The target is a DUF6566 domain-containing protein from Burkholderiaceae: MEPKGIDMGDYHERYREYDIEVAVEQVLTGVKAHFRVLKGKVVVVDWRLVHIERLWPTERAAAEAGIDAGKAVVDKEVGGVG

The starting antibody Fv (chains numbered sequentially, heavy marked H:, light L:, target unprefixed): VH: QVQLQESGPGLVKPSETLSLTCTVSGFTVSKSDWHWVRQAPGKGLEWLGVIFKTGATNYNTPFTSRLTISVDTSKNQFSLKLSSVTAADTAVYYCARVFLGYFAHWGQGTLVTVSS VL: EIVLTQSPDFQSVTPKEKVTITCRASQSVEVKLHWYQQKPDQSPKLLIKHAIFLVSGIPSRFSGSGSGTDFTLTINSLEAEDAATYYCQQDFLIPWTFGQGTKLEIK

Predicted complex (target, then binder):
């Protein structure tokens, strides 16, 4: 089953001054997670896969991993040390 | 089912503005990121730019001064305007929906010829 | 800007043979690389997403491999309908870029 553009913004969390969006993608044997990071209207980090070779067993597990990955990127790559 | 259809004049005079519209069906235009790609006859694919669902845009470097991508939510359309065209802008223009970084849905393409 | 260089530019191939097309990125794009098939007078068609994942409805003779800078599209047993131009595309950095294309023809 291919997602048909649903799940954009299905999983969302504000973290510091950033918005983390997570999209999940059903594949044959599991779920993949993608995240992106926005500041206001600006896409600061466009879609990245969460753990390239990993399939998550449930949509919820994928979404949680995506949020955690997004927060890590904010802390390590985008936001200042704070 | 998401469908995209380009429309606009097939012939544009040099120095004028190329204007194309993409009509979207099966998806709400304000809820996705939308792209334009072109292909000169016999040549490869060239990414032109994107309008994100937030309204922000990014344009490929050669087009930053000439390209505008916009959304009309009332008509469920997005559009391209390319100003000051020359013969080098002759190409098939595709509108596209990107899903997670890849071009998931393409319009059928429309040839625009820039000629006197 | 990330340059994608495909090899070969052109290949004439006998049906049922294995075909390998490569795409080399000028810097790492991780797995943010996708493959498209384009037949004359048609829009591009997505074959492989995220380097290795076959799109639903695409024949299993197509496969993708690689990560980082070196990527490969493989057609295990070429069929006549596979005559087309193939493009790789990266979405790791804006501006997004395509490879220059690889044209496959039969014979």
């Amino acid at each position: 089953m291919e997602p048909k553009g649903i799940d954009m913004g299905d999983y969302h969390e504000r973290y510091r001054e950033y918005d983390i969006e997570v999209a999940v993608e059903q594949v044959l044997t599991g779920v993949k997670a993608h995240f992106r990071v926005l500041k206001g209207k600006v896409v600061v980090v466009d879609w990245r896969l969460v753990h390239i070779e990993r399939l998550w067993p449930t949509e919820r597990a994928a979404a949680e991993a995506g949020i955690d990955a997004g927060k890590a990127v904010v802390d390590k790559e985008v936001g200042g040390v704070g | 089912q998401v469908q995209l259809q380009e429309s606009g004049p097939g012939l544009v005079k040099p120095s004028e503005t190329l204007s194309l519209t993409c009509t979207v069906s099966g998806f709400t235009v304000s809820k996705s990121d939308w792209h334009w790609v072109r292909q000169a006859p016999g040549k490869g694919l060239e990414w032109l730019g994107v309008i994100f669902k937030t309204g922000a845009t990014n344009y490929n470097t050669p087009f930053t001064s000439r390209l505008t991508i916009s959304v009309d939510t009332s008509k469920n359309q997005f559009s391209l305007k390319l100003s000051s065209v020359t013969a080098a802008d002759t190409a098939v223009y595709y509108c596209a929906r990107v899903f997670l970084g890849y071009f998931a849905h393409w319009g059928q393409g429309t040839l625009v010829t820039v000629s006197s | 800007e990330i340059v994608l260089t495909q090899s070969p530019d052109f290949q004439s191939v006998t049906p049922k043979e294995k075909v390998t097309i490569t795409c080399r990125a000028s810097q790492s794009v991780e797995v943010k690389l996708h493959w498209y098939q384009q037949k004359p007078d048609q829009s591009p068609k997505l074959l492989i997403k995220h380097a290795i994942f076959l799109v639903s409805g695409i024949p299993s003779r197509f496969s993708g491999s690689g990560s980082g800078t070196d990527f490969t599209l493989t057609i295990n047993s070429l069929e006549a309908e596979d005559a087309a131009t193939y493009y790789c595309q990266q979405d790791f950095l804006i501006p997004w870029t395509f490879g220059q294309g690889t044209k496959l023809e039969i014979k």

All structures and binding outcomes here are computed predictions, not measurements.

## Round 1

Does H:D33Y, which replaces a CDR-H1 aspartate salt-bridged to target R36, gain affinity?

No, it reduces predicted affinity. The variant has no reliable pose, but tyrosine probably suffers from being bulkier and lacking the charge that pairs with arginine.

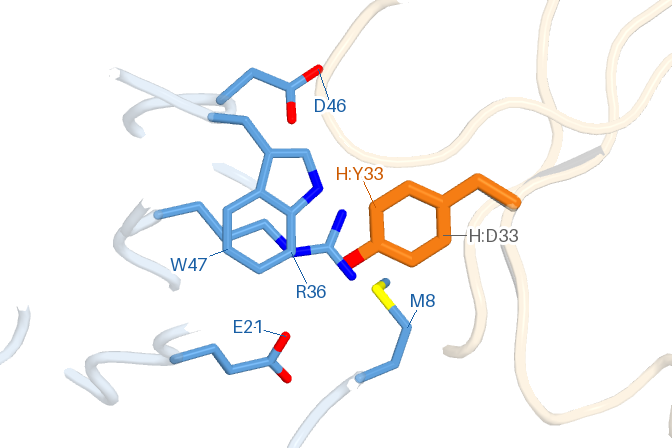
H:D33Y overlaid on the incumbent's pose near R36, with the old side chain gray, the new one orange and target residues blue. In every panel, a dashed line is a polar contact in that particular model; the text goes by what most predictions agree on, which may be fewer bonds.

## Round 2

L:D91 in CDR-L3 only grazes target W47. Does L:D91F leave binding intact?

No, it impairs predicted binding. The resulting contacts are uncertain, though a phenyl ring may simply be too large here.

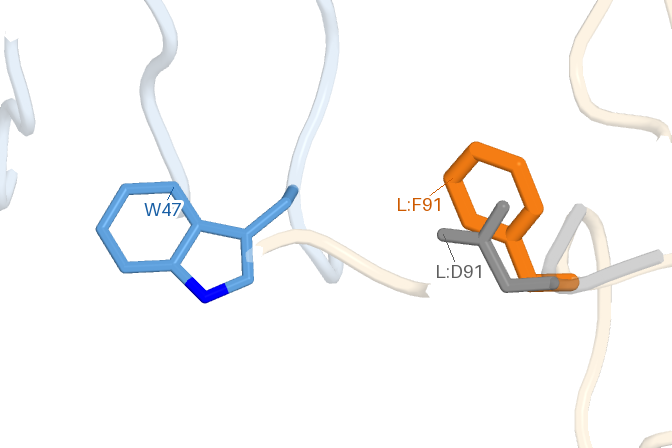
L:D91F beside target W47.

## Round 3

H:K53 in CDR-H2 forms a salt bridge with target E21 while lying near the like-charged R36. Is H:K53E an upgrade?

No, a predicted downgrade, with no dependable pose. Turning attraction to E21 into repulsion likely outweighs any relief near R36.

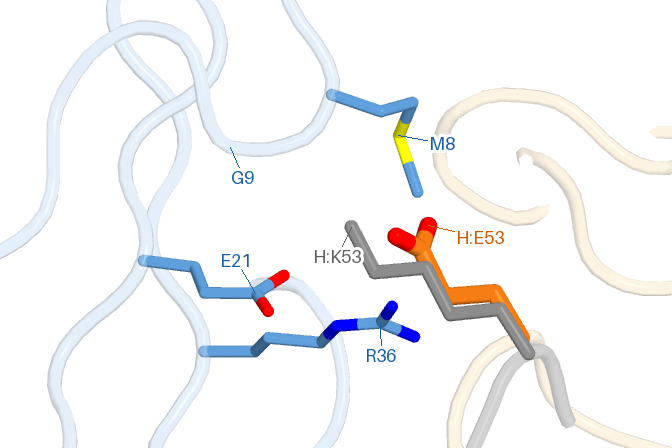
H:K53E overlaid on the incumbent's pose near target E21 and R36.

## Round 4

H:T54 in CDR-H2 rests against target K41 and hydrogen-bonds to its backbone. Is H:T54A bad news for binding?

No, the prediction is neutral, and the incumbent stays. The pose shifts and alanine still meets K41, suggesting that the hydrogen bond is dispensable.

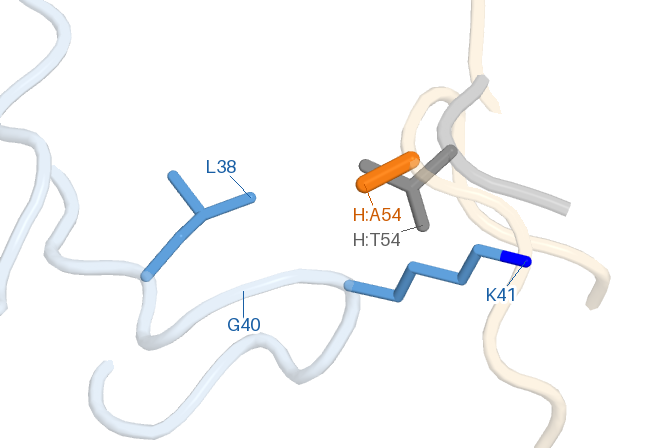
H:T54A with target L38, G40 and K41.

## Round 5

H:F52 in CDR-H2 lies against target V43. How does H:F52W affect binding strength?

Predicted strength decreases. No clear pose emerges, but the larger indole may not fit beside V43.

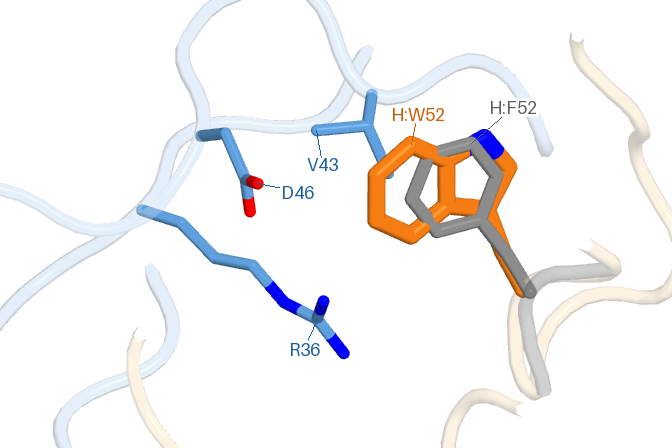
H:F52W with target R36, V43 and D46.

## Round 6

H:F52 contacts target V43, while L:W96 in CDR-L3 scarcely reaches D46. Does H:F52I/L:W96R leave binding unchanged?

Yes, predicted binding is about the same, so neither replacement is kept. In a shifted pose, isoleucine retains the V43 contact and arginine forms a salt bridge with D46. A gain might offset a loss, but the effects cannot be separated.

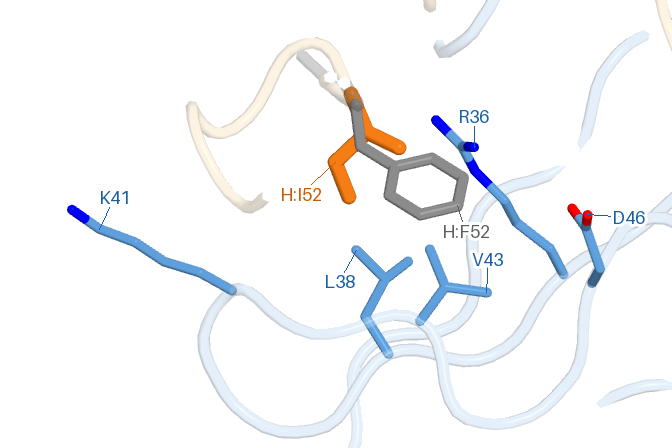
H:F52I with target K41, V43 and D46.

## Round 7

H:F99 in CDR-H3 brushes target I6. Is H:F99Q a gain-of-affinity replacement?

No, computed affinity falls. With no trustworthy pose, one tentative reading is that a polar amide suits this nonpolar neighbor poorly.

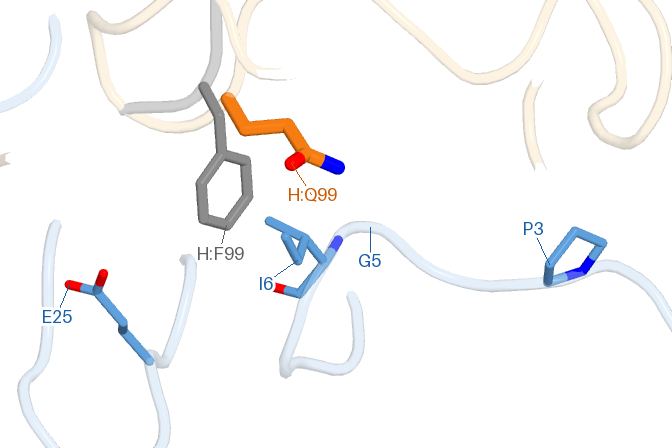
H:F99Q with target P3, G5, I6 and E25.

## Round 8

H:K53 pairs with target E21, while H:R97 in CDR-H3 has no consistent target partner. Does H:K53E/H:R97Q leave binding intact?

No, modelled binding is impaired and the pose is unresolved. H:K53E was unfavorable alone and could account for this, leaving the effect of H:R97Q unknown.

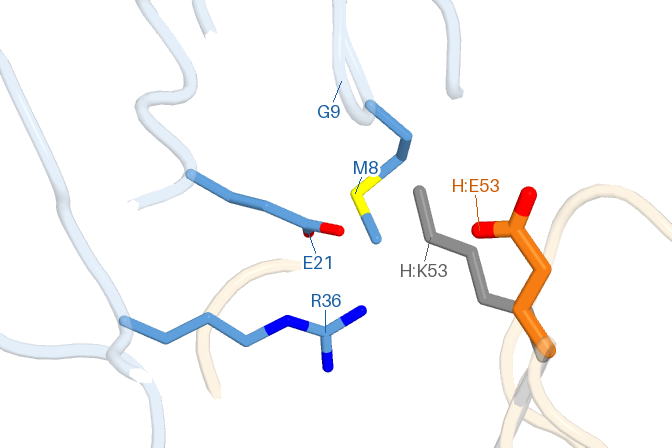
H:K53E superimposed on the incumbent's pose beside target E21 and R36.

## Round 9

Is L:W96Y, replacing the tryptophan that skims target D46, an upgrade?

Yes, a predicted upgrade, and it becomes the incumbent. Tyrosine hydrogen-bonds to D46, probably because its hydroxyl reaches a carboxylate that the indole could not engage.

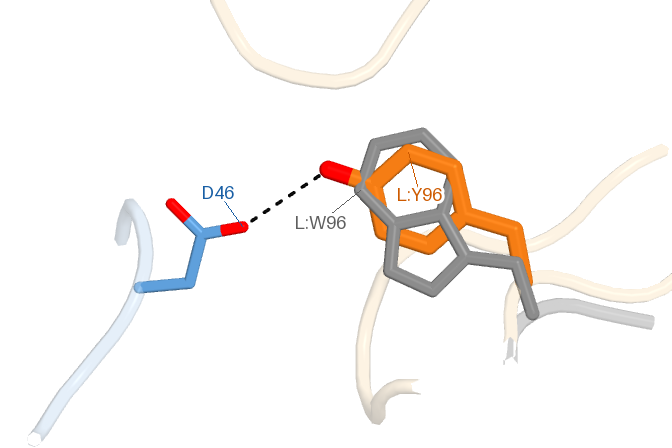
L:W96Y beside target D46.

## Round 10

H:D33E lengthens the acid paired with target R36. Is that bad news for binding?

Yes, predicted binding suffers badly, and no reliable pose remains. Since the charge is preserved, this position seems to need aspartate's short reach, which tyrosine also exceeds.

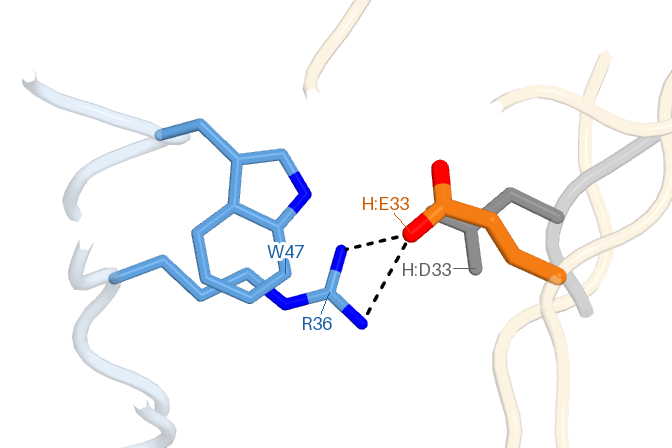
H:D33E with target R36 and W47.

## Round 11

In the incumbent's CDR-H3, H:F99 sits against target G5 and A23, and H:G101 grazes W47. What does H:F99V/H:G101R do to binding strength?

Predicted strength drops sharply, leaving the contacts uncertain. Arginine may crowd the space or distort a loop that needs glycine, although this round alone cannot assign blame.

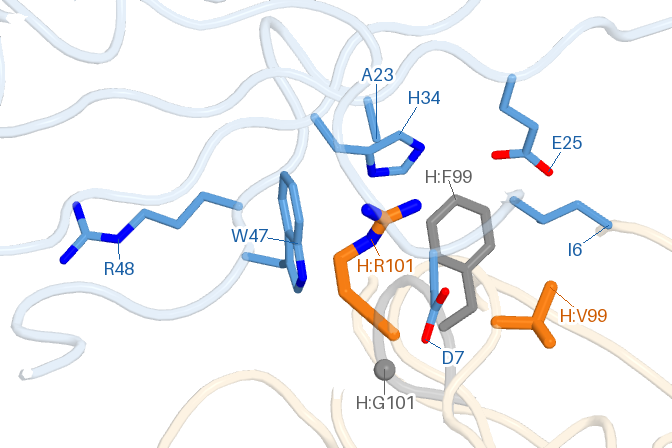
H:F99V/H:G101R with target I6, A23, H34 and W47.

## Round 12

L:D91 now makes no lasting target contact. Does L:D91S leave binding unchanged?

No, predicted binding goes up, and serine is carried forward. It lightly touches target D46, while L:F53 loses contact with V27. Removing a negative charge near D46 plausibly helps, and serine does so without phenylalanine's bulk.

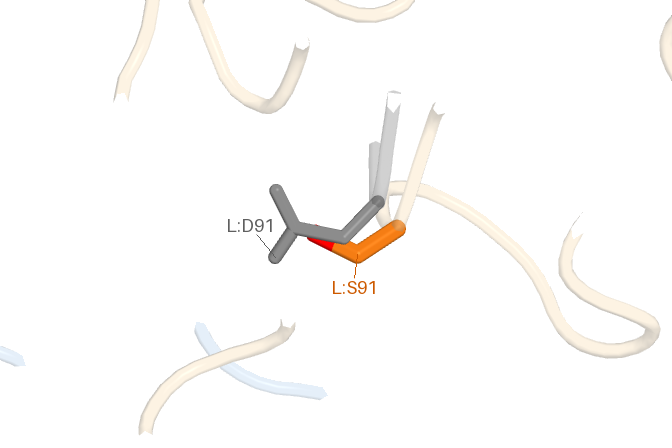
L:D91S, with no target residue close enough to draw.

## Round 13

L:Y96 both leans on target D46 and hydrogen-bonds to it. Does the reversal L:Y96W gain affinity?

No, it greatly reduces predicted affinity, and no convincing pose is found. This reinforces the inference that tyrosine's hydroxyl matters at D46.

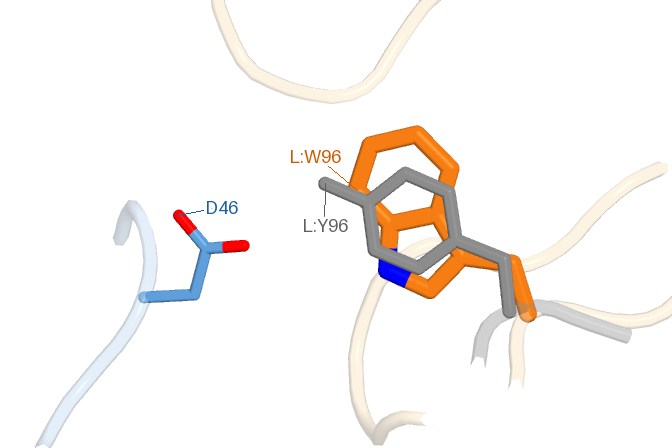
L:Y96W beside target D46.

## Round 14

H:F99 currently nestles against target I6 and M8. Does H:F99V alone leave binding intact?

Yes, and it improves predicted binding, giving a new incumbent. Valine and neighboring H:L100 both gain contact with target P3. A compact hydrophobic residue may let the loop settle better than phenylalanine or polar glutamine does. This points to H:G101R as the liability in round 11, though that variant also lacked L:D91S.

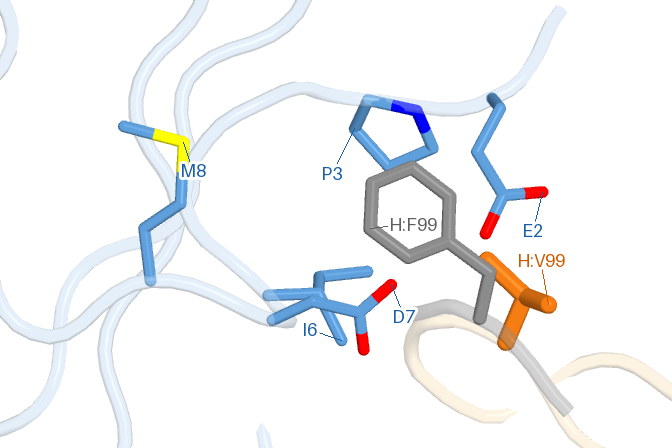
H:F99V with target P3, I6 and M8.

## Round 15

H:L100 in CDR-H3 contacts target P3, I6, H34 and W47. Is H:L100W an upgrade?

No, more of a predicted sidegrade, so leucine stays. Tryptophan keeps H34 and W47 but trades P3 and I6 for A23 and E25. Target L49 gains contact with L:H50 and loses it with L:V31, and H:R97 loses a salt bridge to E2. These exchanges may roughly cancel.

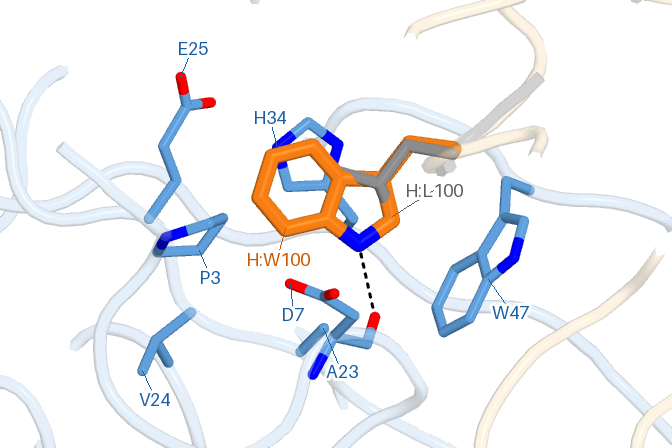
H:L100W with target P3, A23, E25, H34 and W47.

## Round 16

L:K32 in CDR-L1 hydrogen-bonds to the backbone of target W47, and L:I52 in CDR-L2 rests on the target's own I52. Is L:K32S/L:I52L bad news for binding?

No, good news: predicted binding rises, and both are kept. Serine only brushes W47, while leucine retains the I52 contact. L:H50 gains packing against L49, and H:D33 comes near the like-charged D46. Better seating around L49 may help, but the contacts do not clearly explain the gain, and neither replacement can be credited alone.

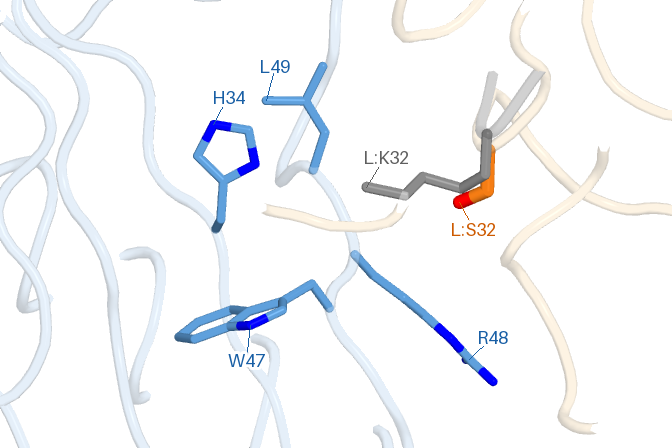
L:K32S with target H34, W47, R48 and L49.

## Which design comes out best?

The last incumbent carries H:F99V/L:K32S/L:I52L/L:D91S/L:W96Y and is predicted to bind far better than the start: VH: QVQLQESGPGLVKPSETLSLTCTVSGFTVSKSDWHWVRQAPGKGLEWLGVIFKTGATNYNTPFTSRLTISVDTSKNQFSLKLSSVTAADTAVYYCARVVLGYFAHWGQGTLVTVSS VL: EIVLTQSPDFQSVTPKEKVTITCRASQSVEVSLHWYQQKPDQSPKLLIKHALFLVSGIPSRFSGSGSGTDFTLTINSLEAEDAATYYCQQSFLIPYTFGQGTKLEIK

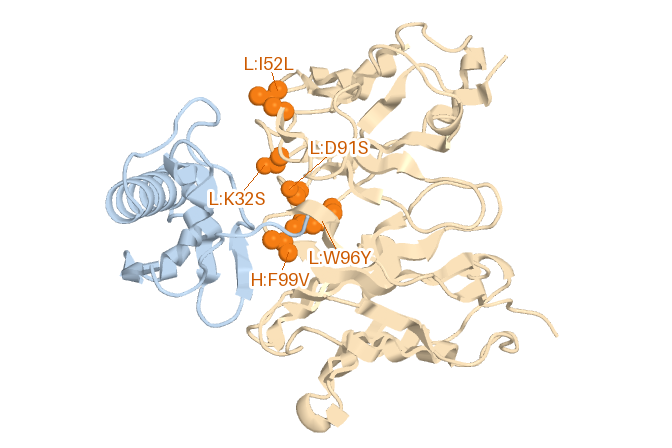
The final complex, with the target pale blue, the binder pale orange and side chains that differ from the start as orange spheres.

## What does this target want from a binder?

The predictions favor specific polar partners: aspartate at H:33 for target R36, lysine at H:53 for E21, and tyrosine at L:96 for D46, with a small, neutral serine nearby at L:91. The final model also has salt bridges from H:R97 to E2 and L:K49 to E25, neither tested alone.

For packing, they favor moderately sized hydrophobic side chains: phenylalanine at H:52 against V43, valine at H:99, and leucine at H:100 against I6, H34 and W47, where tryptophan adds no clear benefit. Serine at L:32 and leucine at L:52 are favored as a pair, beside light-chain contacts with target L49 and I52. H:54 tolerates alanine.

The predictions argue against enlarging H:D33 even with its charge kept, reversing the charge of H:K53, and placing glutamine at H:99. They also disfavor tryptophan at H:52 or L:96, phenylalanine at L:91 and, probably, arginine at H:101.